A tyrosine on a helical stretch of the target, a DUF1642 domain-containing protein from Enterococcus, lay amid several side chains of a 64-residue minibinder. All structures and binding effects described here were computed and would need to be confirmed by experiment.

Target sequence: MNKKVLIDKQALIDELMKIPGVGSNSDALETIKRFPSYEPQKPVMPKFFDDWAKQVLEKRDKFYAISLITRAGWGYGVDFELNYDRSPSGTKELLNWIVENEGDDYPNKKKATEALLYGYEVEKEPLYYVKLPVVYFNRWDLEAYLMKDDRGNITIADNNDFDDMKFTESEIKAIDEGYWPFAVPV

Starting binder sequence: MKKENSKLLRRIFDPVLKNGKYYLEITYIYENLETGEIERETELVKISEEDFLEFAPFSKVKIL

Predicted complex (target, then binder):
């Protein structure tokens, strides 16, 4: 079976130009054979889009989800009934975002349609350490941070390189709003 | 205490109230350099009430 692959044309030209002299068909062929395929970059989508899309796609296909996106804003929302009259989380935020326009140009409808057809990455929320002012640690010359253990309990650890001590603003405030002043950007 | 074939990765600190006395439970997390496996050792250290009260607002106190 023949496979079609995308390549970065300019990058391939640049590699071929490295072949010394006039080049040989054998060297050029090897360069082409070893040249990696090109994968288009996936769009980065807001978290509220991902929240909405996962719930809709659980019950309907991507073309149904696209139909909600494309018709949004002329008396239509992006609502979808999950169970017992519940809408997906993120529906309100998505509607506000998707109907942003300049004239007839709806860039977020296009972006959302491409995301649903071809896949997407979810935007990263800023992460923070919560650095604690524990005097006992000063005697040990150690820095203390909040950590979430495997059970979801909050505890204290001395190393800030691990994922279990990195929190979003909303996560920190959900634990205790009093921790937010101790937040330090990752 | 450093083990010869293990690397200390982190310490985890939990305040403990046991029989009316104040402790700090220290869990040491090691990486075994030969196997790559994670090893844990736990130590219970008696601390003063003053030191305990500095930990208690920031962690769930264990009562034994």

That tyrosine, target Y136, met binder L24, I47, D51, E54 and F55. Nearby, the binder's first strand paired with the target segment T155 to N159. Each mutant was compared with the parent sequence, the best design up to that point. Residues numbered up to 64 belong to the binder, and all higher numbers to the target.

## Mutant 1

F58->Y altered a loop residue that rested against target L132, P133, V134 and Y179. Predicted binding was essentially unchanged. The tyrosine traded P133 for I156, which binder S59 stopped touching. The retained aromatic ring probably served this hydrophobic patch equally well.

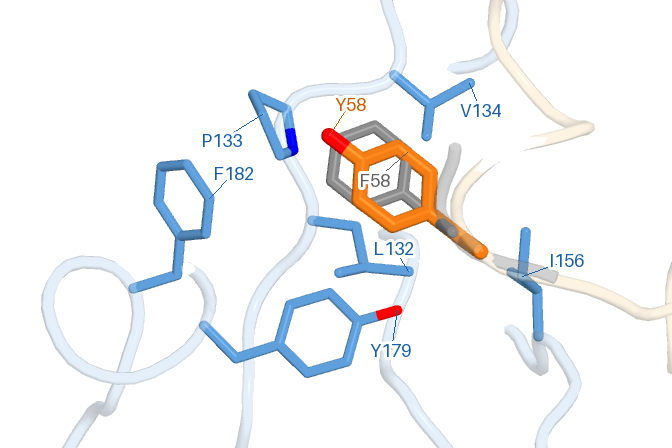
F58->Y near target L132, P133, V134 and Y179, with the old side chain gray, the new one orange and target residues blue. Here and below, any dashes link polar atoms that lie close in one sampled model; the text counts only contacts that most of the models share.

## Mutant 2

K60->D reversed the charge of a loop residue that only grazed target I154. The mutant came out level in the prediction. D60 hydrogen-bonded to the I154 backbone, but such bonds may gain little when they replace bonds to water.

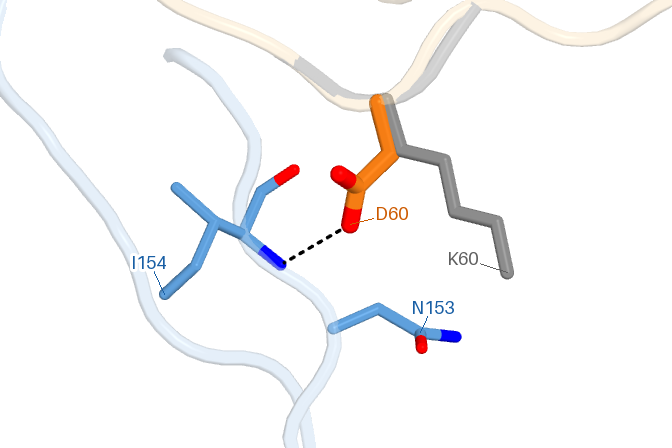
K60->D beside target N153 and I154.

## Mutant 3

F55->W enlarged a helix residue that contacted target V134, Y136, F137 and I156. There was no clear predicted gain or loss. Tryptophan kept these partners except Y136, so the extra bulk apparently fitted without being useful.

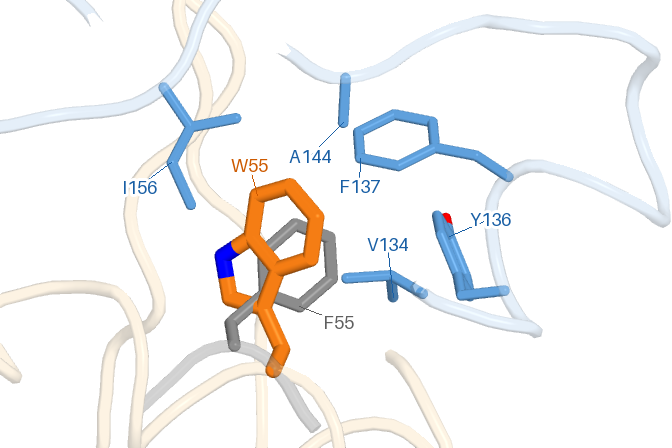
F55->W among target V134, Y136, F137 and I156.

## Mutant 4

F55->I put a smaller, branched side chain in place of the same ring, which touched target V134, Y136, F137 and I156. This mutant was predicted to bind better and became the parent sequence. I55 contacted only Y136, so its contacts did not explain the gain. A compact hydrophobic residue may have let neighboring groups settle more comfortably.

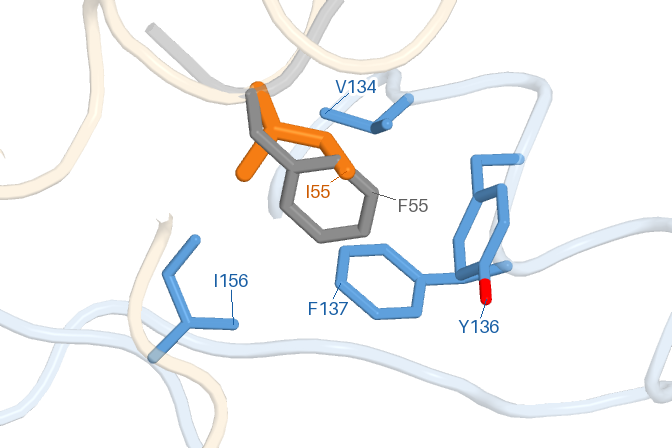
F55->I with target V134, Y136, F137 and I156.

## Mutant 5

V45->E introduced an acid on the third strand, where valine had no lasting target contact. The binding prediction hardly moved. E45 formed a hydrogen bond to target Y136, perhaps too exposed to add much.

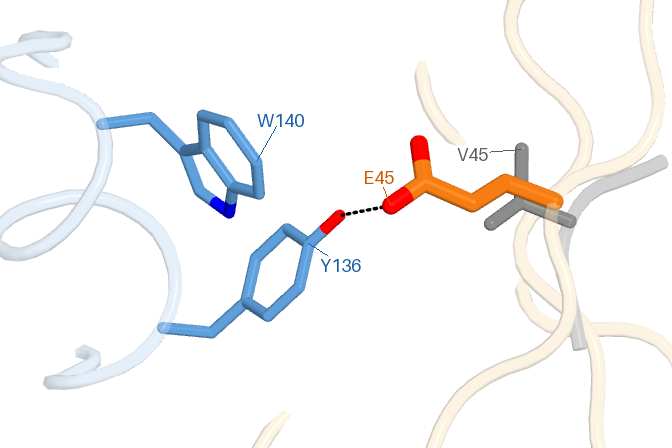
V45->E near target Y136 and W140.

## Mutant 6

S6->G removed a first-strand side chain that had no steady partner on the target. The mutant was predicted to bind about as well as its parent. Glycine also stayed clear of the target, consistent with a position outside the interface.

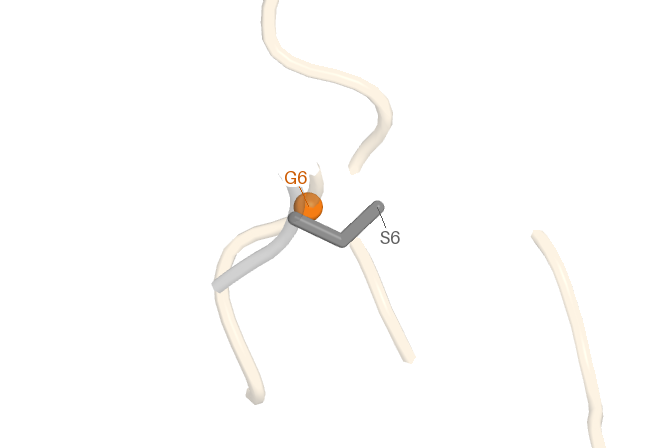
S6->G, with no target residue close enough to be drawn.

## Mutant 7

L9->Y, P57->M and S59->Y were made together. The backbones of L9 and P57 had hydrogen-bonded to target N159 and Y179, respectively, and S59 had touched I156. The combination was predicted to bind more weakly. Y9 reached target F162 and Y59 lay against T155 and I156, but both original hydrogen bonds disappeared. Binder F58 bonded to Y179 instead, while losing its packing against Y179 and I156. A rearranged loop may have been responsible, though no edit was isolated.

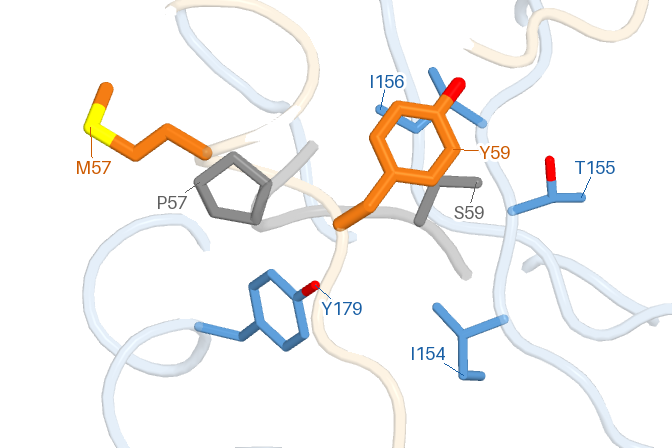
S59->Y and P57->M near target T155, I156 and Y179.

## Mutant 8

L9->R, R11->E and E54->R all changed charge. L9 had bonded through its backbone to target N159, R11 had formed a salt bridge with D158, and E54 had bonded to the backbone of V135 and Y136. A large predicted loss followed. E11 kept its backbone pairing but placed a negative charge beside D158, and both new arginines made only glancing contacts. Binder L24 and I47 also left Y136. Charge repulsion and the loss of E54's hydrogen bonds were both plausible causes.

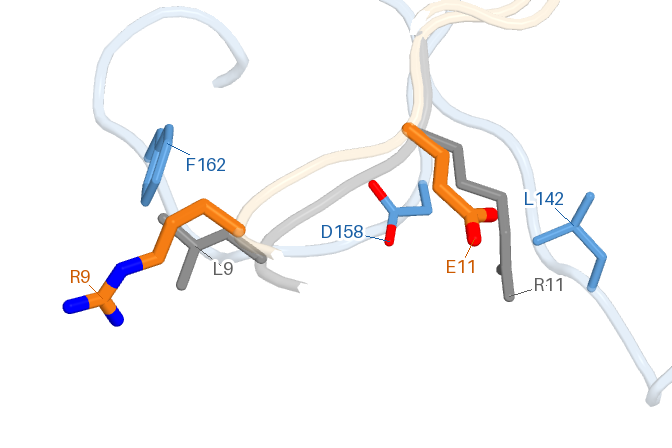
R11->E and L9->R near target L142, D158 and F162.

## Mutant 9

F13->Q replaced a first-strand ring that packed against target F137, I156 and A157 while its backbone bonded to T155 and I156. The mutant was predicted to bind far more weakly. Glutamine preserved the backbone bonds and still touched F137 and I156, but binder E54 lost its hold on V134, V135 and Y136. A polar amide was probably a poor filler for this hydrophobic space between the target's strand and helix.

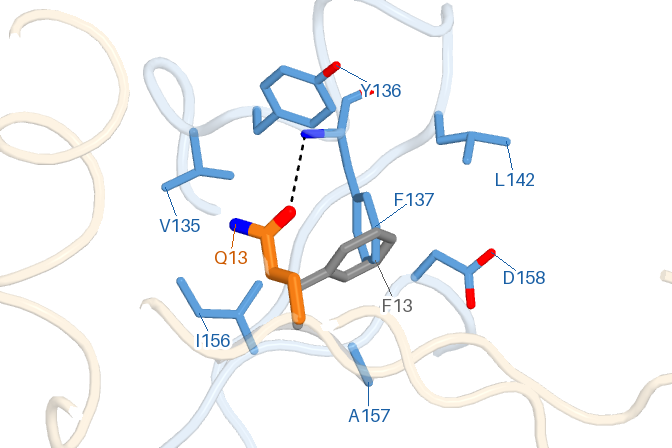
F13->Q among target F137, L142, I156 and A157.

## Mutant 10

I47->A, D51->A and S59->P were combined. I47 and D51 had flanked target Y136, D51 had also formed a salt bridge with R139, and S59 had touched I156. This design came out far behind in the prediction. A47 no longer reached Y136, and A51 touched it but could not pair with R139. P59 contacted T155 and I156, while binder P57 lost its bond to Y179. Lost packing, lost charge pairing and a stiffer loop could each have contributed.

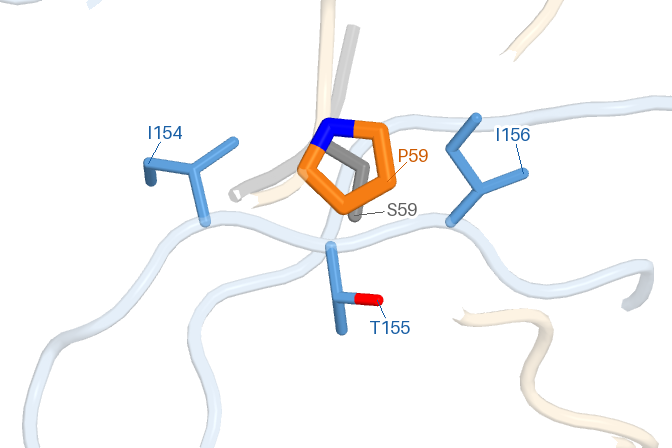
S59->P beside target I154, T155 and I156.

## Mutant 11

R10->F, R11->L and L24->F came next. R10 had contacted target M147 and F162 and paired with D164, R11 had paired with D158, and L24 had touched Y136. Predicted binding was much worse. No reliable placement on the target emerged, so new contacts could not be assigned. Removing both basic partners of the aspartates was a likely cause, although F24 may also have mattered.

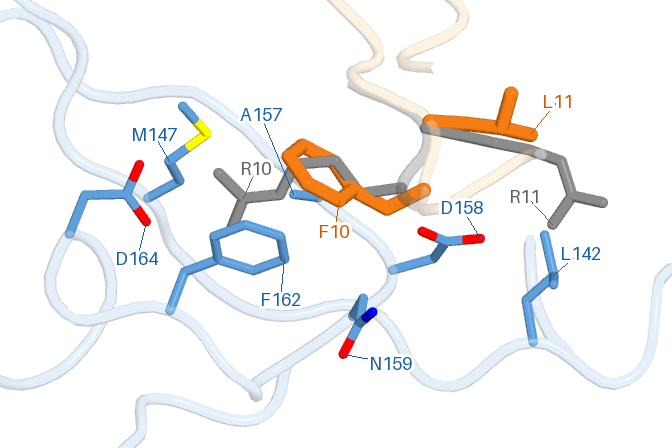
R11->L and R10->F, overlaid on the parent's pose, near target M147, D158, F162 and D164.

## Mutant 12

R11->H, K46->Q and K60->D were introduced together. R11 had formed backbone bonds and a salt bridge with target D158, K46 had no steady contact, and K60 in this parent shared a backbone bond with I154. The mutant was predicted to bind more tightly and became the parent sequence.

H11 kept the backbone bonds and replaced the salt bridge with a hydrogen bond, while Q46 stayed away from the target. D60 added packing and further bonding to I154, and binder S59 also bonded to the I154 backbone. Firmer attachment at this strand edge may have helped, but K60->D alone had been neutral earlier, and no single edit could be credited.

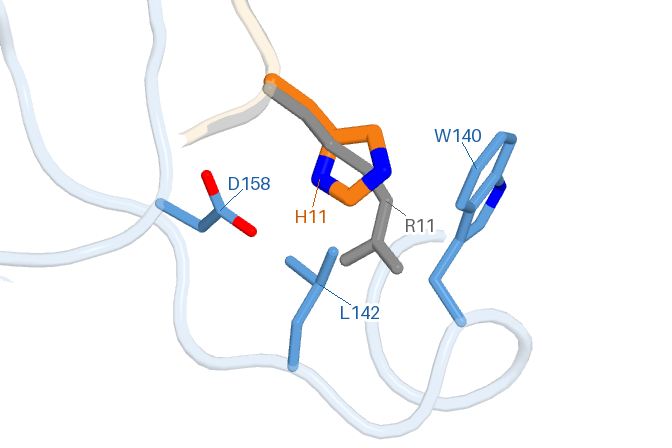
R11->H near target W140, L142 and D158.

## Mutant 13

H11->R, V45->E and S59->A affected a hydrogen-bonding partner of target D158, a residue without steady contact, and a serine touching I154 and I156, respectively. The prediction showed no real difference in binding. R11 restored the salt bridge, E45 brushed Y136, and A59 kept I156 but lost the bond to I154. Unless the effects canceled, histidine and arginine suited D158 about equally.

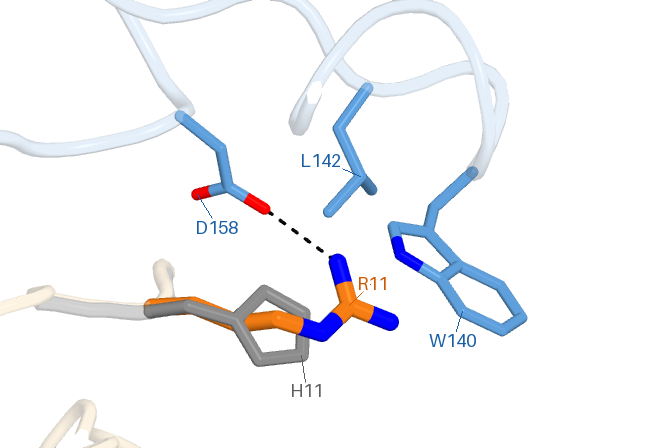
H11->R near target W140, L142 and D158.

## Mutant 14

R10->I replaced an arginine that bonded to the backbone of target N159, lay against F162 and formed a salt bridge with D164. The result was a large predicted loss. Isoleucine packed against A157, N159 and F162 but could make neither polar interaction. Arginine probably suited this spot because its long stem could cover the aromatic ring while its charged tip reached the acid.

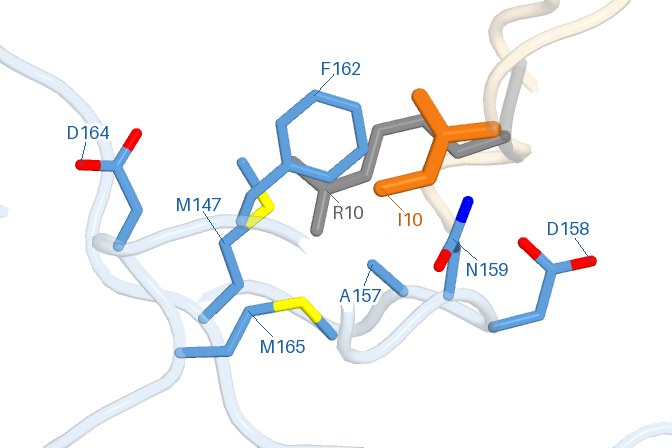
R10->I among target A157, N159, F162 and D164.

## Mutant 15

F58->Y was tried on the newer parent, where the ring touched target L132, P133, V134, Y179 and F182. It again came out even in the prediction. Tyrosine kept all these partners, suggesting that the hydroxyl was accommodated but added nothing.

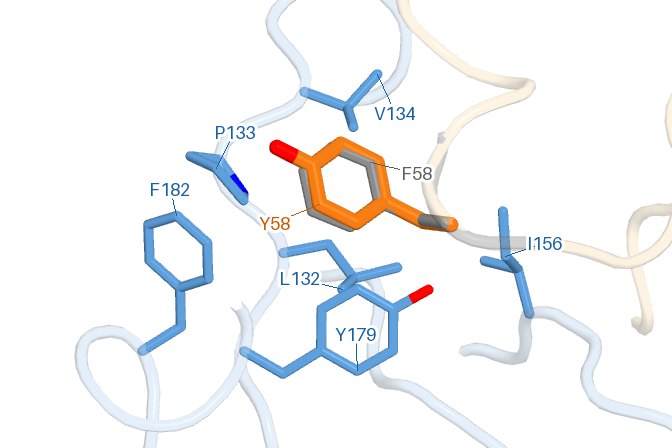
F58->Y among target L132, P133, V134, Y179 and F182.

## Mutant 16

L9->Q, R10->L and I55->P changed both the first strand and the helix. L9 and R10 had bonded to target N159, R10 had also engaged F162 and D164, and I55 had touched Y136. The mutant was predicted to bind far worse. Its position on the target was too uncertain to describe contacts. Losing R10 again was a plausible cause, and proline may also have disrupted the helix.

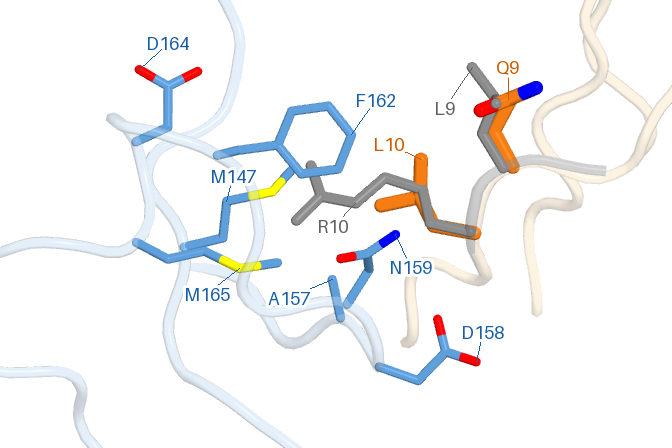
R10->L and L9->Q near target N159, F162 and D164.

## Mutant 17

V45->E was retested alone, with valine still lacking a steady target partner. Predicted binding stayed about the same. E45 only skimmed target Y136 and W140, as expected for a position at the rim of the interface.

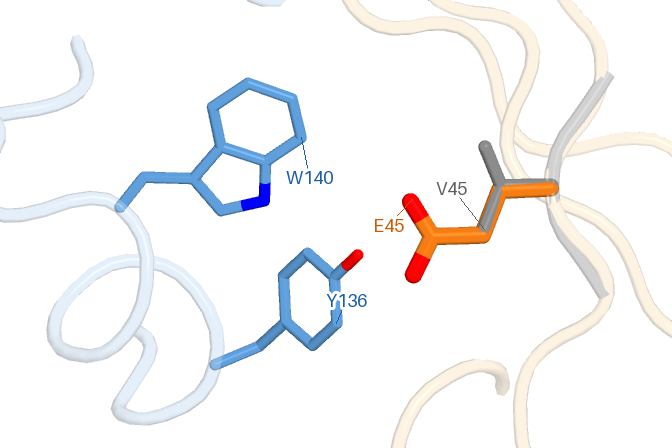
V45->E beside target Y136 and W140.

## Mutant 18

D60->N neutralized the loop residue that packed against target I154 and bonded to its backbone. Neither design came out clearly ahead in the prediction. N60 kept only the bond between the two backbones, which suggested that the negative charge was dispensable.

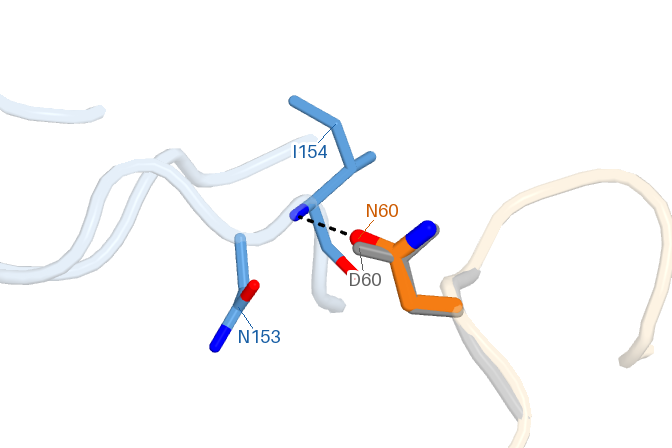
D60->N beside target N153 and I154.

## The final design and the target's preferences

The best design was mutant 12, which carried R11->H, K46->Q, F55->I and K60->D. It was predicted to bind far better than the starting binder, with a confidently modelled interface.

Final binder sequence: MKKENSKLLRHIFDPVLKNGKYYLEITYIYENLETGEIERETELVQISEEDFLEIAPFSDVKIL

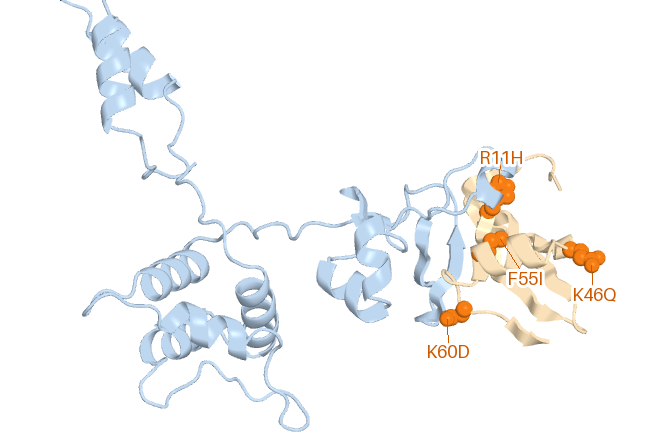
The final complex, with the target pale blue, the binder pale orange and side chains that differ from the start as orange spheres.

The predictions favored a binder strand paired with target T155 to N159 and anchored by two side chains: arginine at position 10, spanning F162 and D164, and a hydrophobic ring at position 13, against F137 and I156. At position 11 they accepted histidine or arginine, both able to donate hydrogen bonds to target D158.

Around target Y136, they favored compact isoleucine over an aromatic residue at position 55. The best design also kept L24 and I47 on that tyrosine, D51 paired with R139 and E54 bonded to the target backbone, although these were tested only in combinations. Either phenylalanine or tyrosine at position 58 suited the patch from target L132 to V134 and Y179, while the edits at positions 6, 45 and 60 made little difference alone.

The clearest things to avoid, according to the predictions, were a hydrophobic replacement for R10 and a polar one for F13. With less certainty, they also disfavored an acid facing target D158, alanines at positions 47 and 51, proline in the binder's helix, and bulky or rigid replacements in the loop at positions 57 and 59.